# Side-chain swaps in a minibinder against a UspA domain protein

The target is a UspA (universal stress protein A) domain-containing protein from Methylococcaceae, and the sequence used may be one domain of it.

Target sequence: MKRTILIPTDFSVESLNLVKHTLANAGDDKLHFVLTHCRFLSDCPIDLLYFSKTELLQSLKTPEFKKTCKALRQSYSADKVLIKTELFTGLNQAAFNAFIDGNQIDEAVIPKRYNPRLNRQPSFNPIPFIRKSRLKITEVSLGAKQNSQGNQSLTLLPNGFLRA

Starting binder, 84 residues: GEKIRKIALKLLTEIIPILRKYGFYIIDIENIFYPPTKDYPNGLFILKINVQKDGKPSKKFTLEVSSEEQIPEVLKEFLEELLS

Co-folded model of the target and the binder:
């Protein structure tokens, strides 16, 4: 079964922990992840003329983020996982609903406590739009506690961090 | 080319004050440039914008220009549709 899943991202490696969690619990499903970043557009004509979603998304991807995405794809069969990034630049719920429809998104996976690194950019937190949408929402509990029984040393933190 | 980019900048420079005057924001944009051809000696610029007024559904526009002389009519049609 193919599932198209929105995951909010600030392009940190830690934001990919939601992807890892979802893949670990997916069974035989084929997962298409739409890693979504949200940002206001400039109203300056020069900035708008030279604006490119593709170039912006590429500039936000760190080498570590790219390497982690590559490792995730290589951990599964060729058809199991697709990871793409998208930019949402809308201001209201109707625009967000059109965005998820246009990308054929049916689900979202979000952390129970989301604290993204959005400082010093016109980026914004999409959780309110996600919660008011038609999407089937799975909230992932994150904690910084050690579990001795074989949950290994990995703990998914409230902000999407994964700690050994 | 450079000529079509100057024409595109002029169009955007005129669009933004109109949007601001009536309380609209650009919430999505795609700039499409075609090189000069026999039909379009300066090239062709297509502007796709999605605009939104607070609390209202968005409106989508596709505007195209190939010369500065076209800009006044394009702006007139844009304004009429924006306010319709």
């Amino acid at each position: 079964m193919k599932r198209t899943i929105l995951i909010p991202t600030d392009f940190s490696v830690e934001s990919l922990n939601l992807v890892k969690h979802t893949l670990a619990n997916a069974g035989d499903d084929k997962l298409h992840f739409v890693l979504t970043h949200c940002r206001f557009l400039s109203d300056c004509p020069i900035d708008l003329l030279y604006f490119s979603k593709t170039e912006l998304l590429q500039s936000l991807k760190t080498p570590e983020f790219k390497k982690t995405c590559k490792a995730l794809r290589q951990s599964y069969s060729a058809d199991k996982v697709l990871i793409k990034t998208e930019l949402f630049t809308g201001l209201n719920q109707a625009a967000f609903n059109a965005f998820i429809d246009g990308n054929q998104i049916d689900e979202a996976v979000i952390p129970k406590r989301y604290n993204p690194r959005l400082n010093r950019q016109p980026s914004f937190n999409p959780i309110p739009f996600i919660r008011k949408s038609r999407l089937k929402i799975t909230e992932v509990s994150l904690g910084a506690k050690q579990n001795s029984q074989g949950n290994q040393s990995l703990t998914l933190l409230p902000n999407g961090f994964l700690r050994a | 080319g450079e000529k079509i980019r100057k024409i595109a900048l002029k169009l955007l420079t005129e669009i933004i004050p109109i949007l601001r005057k009536y309380g609209f924001y650009i919430i999505d944009i795609e700039n499409i440039f075609y090189p000069p051809t026999k039909d379009y000696p300066n090239g062709l610029f297509i502007l796709k914008i999605n605009v939104q007024k607070d609390g209202k559904p968005s409106k989508k526009f596709t505007l195209e220009v190939s010369s500065e002389e076209q800009i006044p009519e394009v702006l007139k049609e844009f304004l009429e549709e924006l306010l319709s």

The site spans two stretches of the target. One holds the hydrophobic P45, I46, L48 and L49, flanked by L41, D43, Y50, F51 and K53. The other runs from a loop, T89 to N92, into a helix bearing A94, A95, A98 and D101. The starting binder meets the site mainly with its first helix and first two strands.

All structures here are modelled, and every effect on binding is a computational judgment of the interface, not a measurement. Each variant is built on the best design so far, called the reference, and compared with it. Swaps are always in the binder, and target residues are marked as such.

## L12I/T13W/I26F

Relative to the reference, L12I/T13W/I26F is predicted to bind worse. In the reference's first helix, L12 rests on target L49 and T13 grazes target P45, while I26 on the first strand brushes target L41 and L48. The variant has no reliable pose, so its contacts are unknown. Two new aromatic rings may crowd the interface, but the swaps cannot be judged separately.

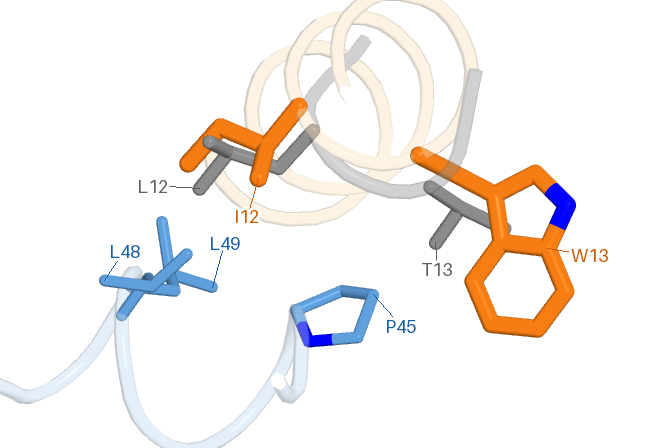
L12I and T13W near target P45, L48 and L49, with old side chains in gray, new ones in orange and target residues in blue. Here and below, any dashes link polar atoms that lie close in one sampled model; the discussion ignores those that don't recur across predictions.

## A8M/L12I/I27L

A8M/L12I/I27L versus the reference: predicted weaker. In the first helix, M8 packs against target L49, which alanine only skims, and I12 extends its position's contact from target L49 to P45 and L48. On the first strand, L27 keeps the backbone hydrogen bond to target T89 but trades target G90 and L91 for A95. Binder R5 also gains a hydrogen bond to target Y50, and I26 settles against target L41.

The added contacts do not bring a better prediction. Isoleucine branches at its β-carbon and suits strands more than helices, while leucine prefers helices, so both L12I and I27L may strain their surroundings.

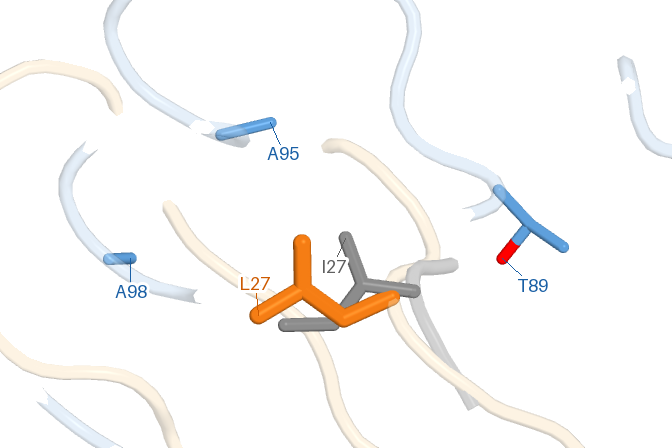
I27L near target T89, A95 and A98, with the old binder laid onto the new pose.

## I16V/D54G

The predicted effect of I16V/D54G on binding is positive. The shorter V16, in the first helix, stays on target P45 and lets go of target L48. Loop residue D54 has no lasting contact, whereas G54 just reaches target N92. Binder Q52 gains packing on target A95, and I27 loses it on target L91. Glycine permits backbone angles that other residues resist, which may help the loop settle, though either swap could be responsible. This variant becomes the reference.

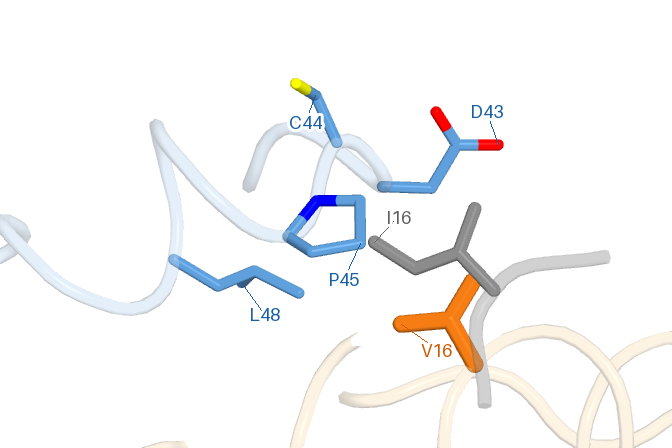
I16V beside target D43, C44, P45 and L48.

## L9R/N31P

For L9R/N31P, the predicted result is that it binds the target worse. L9, in the first helix, covers target P45, I46 and L49, while the charged R9 keeps only I46. On the first strand, N31 hydrogen-bonds to the backbone of target L48 and L49. Proline still packs on target L49 but has no hydrogen-bond donor, and those bonds disappear. Binder Q52 also leaves target A95. Either swap plausibly costs something.

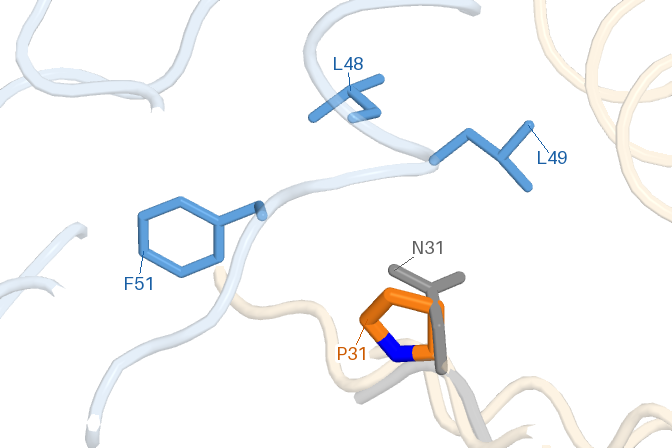
N31P beside target L48, L49 and F51.

## F45Y/G55D

The F45Y/G55D variant is predicted to bind the target better. On the second strand, Y45 packs against target L49 just as phenylalanine does. In the loop, G55 grazes target N92, and D55 grazes target A94 as well. These small differences do not explain the gain, although the added polar groups may suit partly exposed positions. Both swaps are carried forward.

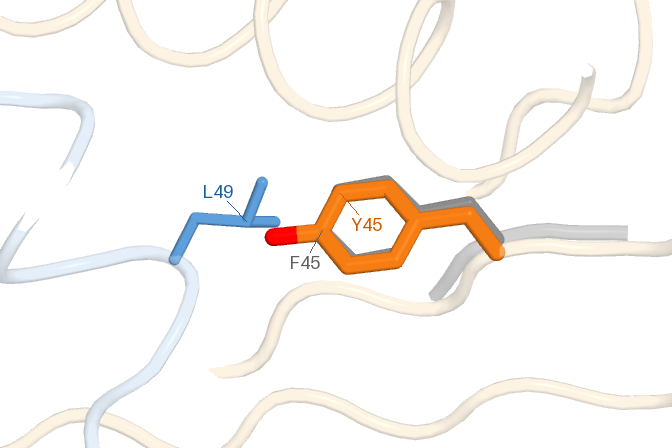
F45Y next to target L49.

## K56N/P57R/S58P

Relative to the reference, K56N/P57R/S58P is expected to bind better. None of these loop positions holds a steady contact in the reference. Afterwards, N56 brushes target A94, R57 remains free and P58 packs on target A98. Proline offers a compact nonpolar surface to that alanine and may also stiffen the loop, but its share of the gain is not isolated. All three swaps enter the reference.

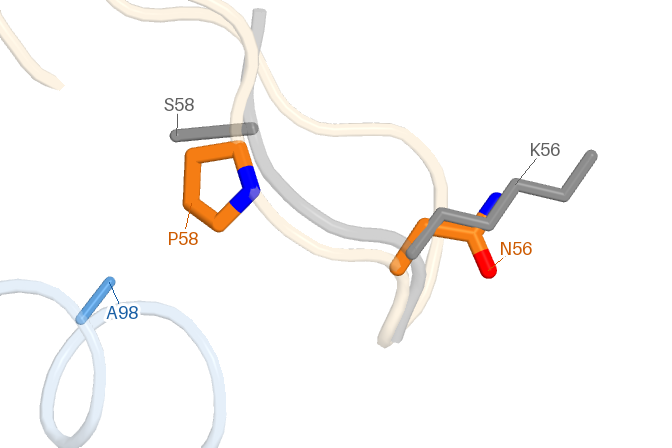
S58P and K56N, shown with target A98.

## R5S/N31L

R5S/N31L versus the reference: weaker in the prediction. R5, in the first helix, lightly touches target L49 and Y50, and serine loses both. L31 resembles asparagine in size but lacks its amide, so it makes no hydrogen bonds to the target backbone and only skims target L49. Binder F33 and Y45 lose their packing on that leucine too, suggesting that N31 helps hold the sheet against it.

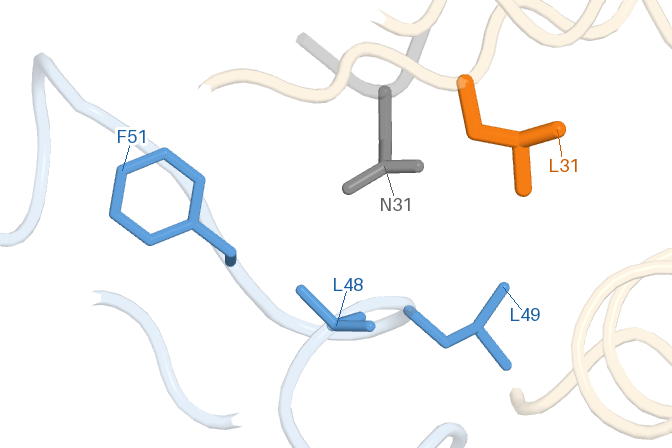
N31L beside target L48, L49 and F51.

## L9V/N31Q/P58W

The computed effect of L9V/N31Q/P58W on binding is strongly negative. The model cannot place this variant with confidence, so explanations are tentative. Valine may be too short to cover target P45, I46 and L49 as L9 does. Glutamine keeps the amide of N31 but holds it one carbon farther out, perhaps missing the target backbone. Tryptophan is far bulkier than the proline lying on target A98.

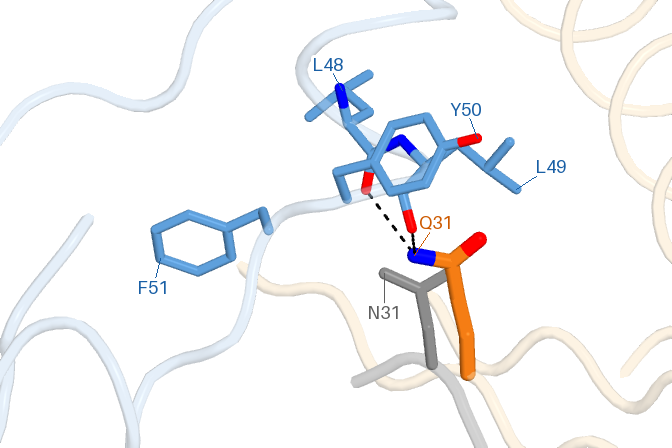
N31Q near target L48, L49, Y50 and F51.

## Y25F/I26A/D55G

With Y25F/I26A/D55G, the expected result is that it binds the target worse. On the first strand, F25 keeps the packing of Y25 on target L91, while A26 retains a glancing contact with target L41 and loses the one with L48. Position 55, returned to glycine, still brushes target N92 and A94, and binder T13 gains packing on target P45. The contacts leave the decline largely unexplained, though alanine's weak preference for strands could contribute.

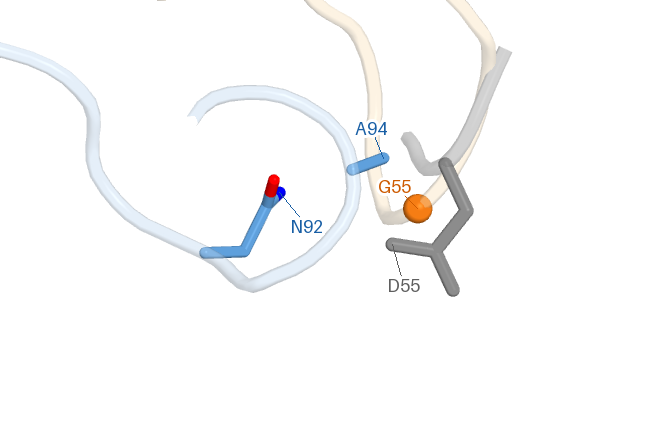
D55G near target N92 and A94.

## L9I/N31I

The L9I/N31I variant is predicted to bind the target far worse. I9 keeps target I46 and L49 but misses P45. I31 packs on target L49 without asparagine's hydrogen bonds. Binder V16 leaves target P45 and F33 leaves target L49. New contacts, from binder R5 to target Y50 and from L12 to target P45, do not compensate. Hydrophobic contact at position 31 seems a poor substitute for polar anchoring, though L9I may share the blame.

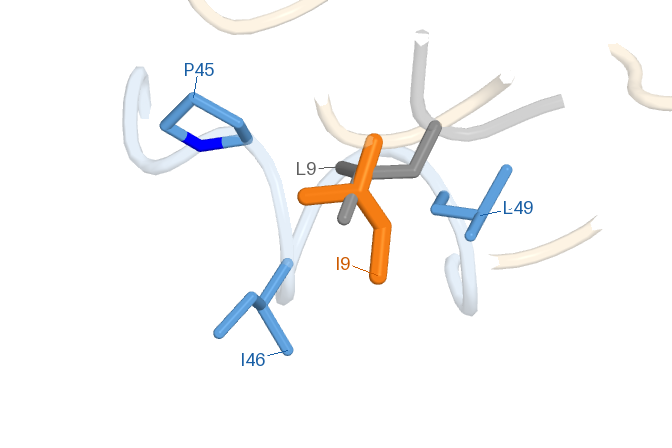
L9I against target P45, I46 and L49.

## Y25F/I26W/D28E

Relative to the reference, Y25F/I26W/D28E is predicted to bind far worse. All three swaps lie on the first strand. F25 stays on target L91, and W26 turns a glancing contact into packing on target D43 and L48. D28 forms a salt bridge with target K53, but E28, despite its identical charge, only brushes target L41, K53 and T89. Binder I27 loses target A95, and Y45 loses target L49. The longer acid may misplace its charge, and the indole may shift the strand.

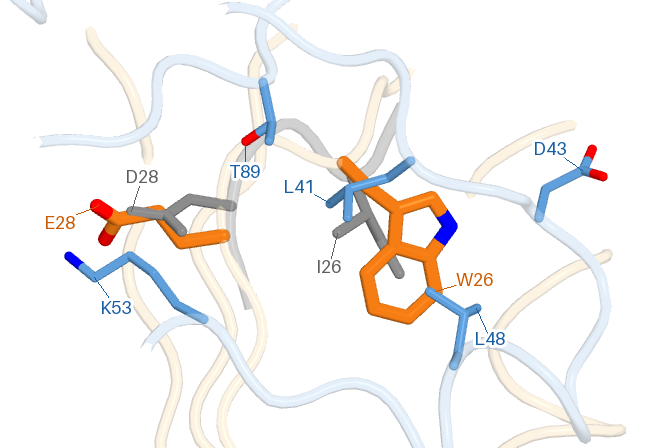
I26W and D28E among target L41, D43, L48, K53 and T89.

## N31P/K53L

N31P/K53L versus the reference: computed to be weaker. P31 packs on target F51, giving up both the packing on target L49 and the backbone hydrogen bonds. Binder Y45 also comes off target L49. The binder's loop position 53 has no steady contact as either lysine or leucine, which makes N31P the likelier cause, although an effect on the loop remains possible.

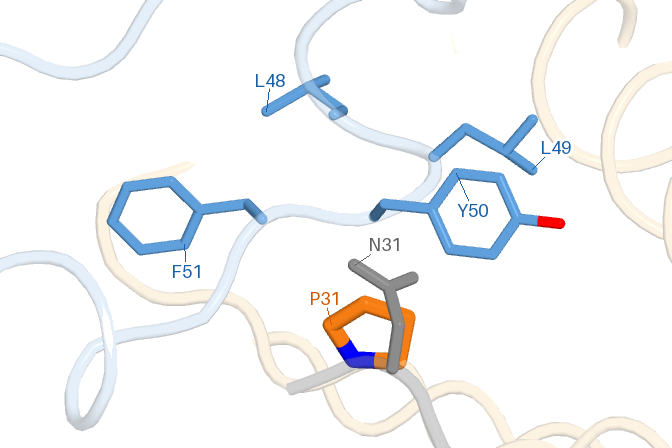
N31P near target L48, L49, Y50 and F51.

## I27Y/D28E/I29L

The modelled effect of I27Y/D28E/I29L on binding is negative. Y27 preserves the backbone hydrogen bond to target T89, which needs no particular side chain, but loses packing on target G90 and A95. E28 again fails to bridge to target K53. L29 keeps target L48 and F51 while dropping L41, and binder Y45 loses target L49. Each swap gives something up, suggesting that this strand depends on side-chain shape as well as chemistry.

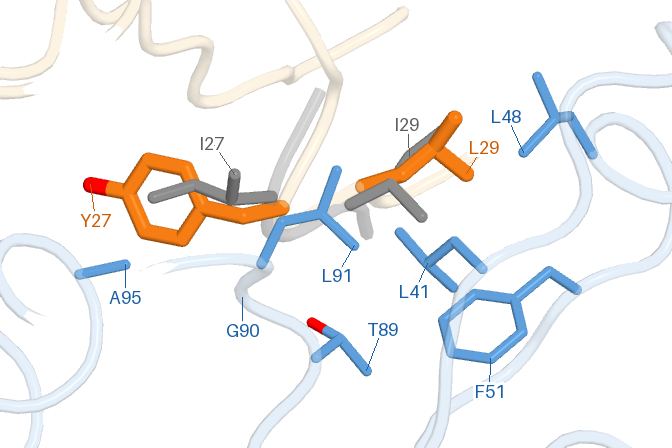
I27Y and I29L among target L41, L48, F51, T89, G90, L91 and A95.

## N56R/Q70E

For N56R/Q70E, the prediction is that it binds the target about the same. In the loop, R56 grazes target A94 just as asparagine does. Position 70, in the second helix, makes no steady contact before or after. These peripheral positions appear to tolerate the new charges, and the reference stays unchanged.

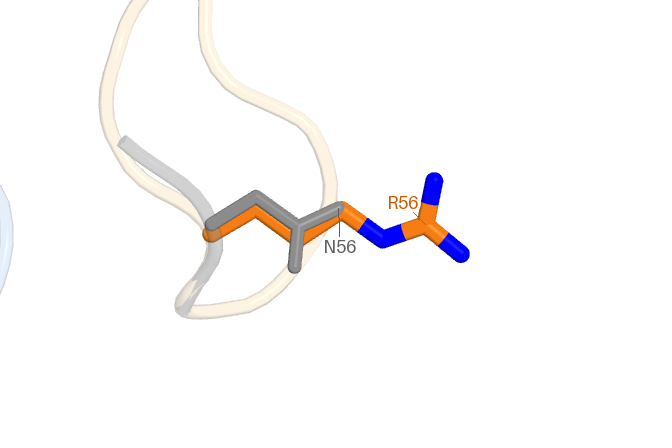
N56R, with no target residue close enough to be drawn.

## P17K/E73Q/L79E

The P17K/E73Q/L79E variant is predicted to bind the target better. None of the three positions makes steady contact with the target, before or after, yet binder T13 gains packing on target P45. Replacing P17 restores a backbone NH in the first helix, which may let that helix sit better. E73Q and L79E lie in the second helix, and the contacts cannot apportion the gain. All three swaps are kept.

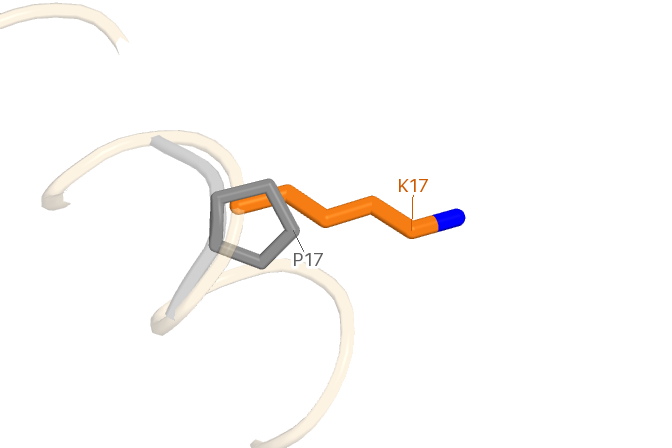
P17K, with no target residue near enough to be drawn.

## The final design

The best design overall carries I16V/P17K/F45Y/D54G/G55D/K56N/P57R/S58P/E73Q/L79E. It is predicted to bind far better than the start, with a confidently modelled interface. In this complex, binder G54 makes a backbone hydrogen bond to target N92, R57 forms a salt bridge with target D101, and P58 rests on target A95 and A98.

Final sequence: GEKIRKIALKLLTEIVKILRKYGFYIIDIENIFYPPTKDYPNGLYILKINVQKGDNRPKKFTLEVSSEEQIPQVLKEFEEELLS

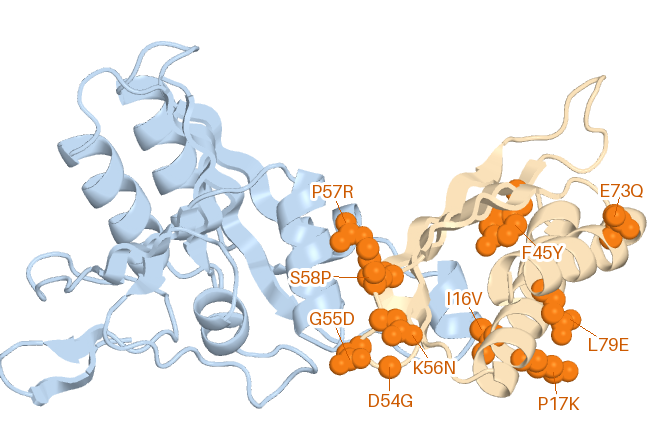
The whole final complex, with the target in pale blue, the binder in pale orange and side chains that differ from the start as orange spheres.

## What this target wants from a binder

The predictions favor hydrophobic cover over target P45, I46, L48 and L49. Binder L9 and L12 supply it from the helix, helped by T13 and V16, while I29 and the rings of F33 and Y45 supply it from the sheet.

They also favor short polar side chains beside that patch: binder N31 for the backbone of target L48 and L49, and D28 for target K53. Every variant replacing either is predicted to bind worse, even with glutamine or glutamate, though each also carries other swaps.

On the site's other stretch, the favored arrangement has binder Y25 on target L91 and I27 against target G90, L91 and A95, with its backbone bonded to target T89. Binder Q52 and G54 hydrogen-bond to target N92, a compact P58 covers the target's alanines, and a positive R57 meets target D101.

The predictions argue against large aromatics at binder positions 13, 26, 27 and 58, trimming I26 to alanine, and casual exchanges of leucine and isoleucine at 9, 12, 27 and 29, all on evidence from combined swaps. The predicted gains come from variants that keep the central contacts and adjust the loop, the edge of the interface and positions away from the target.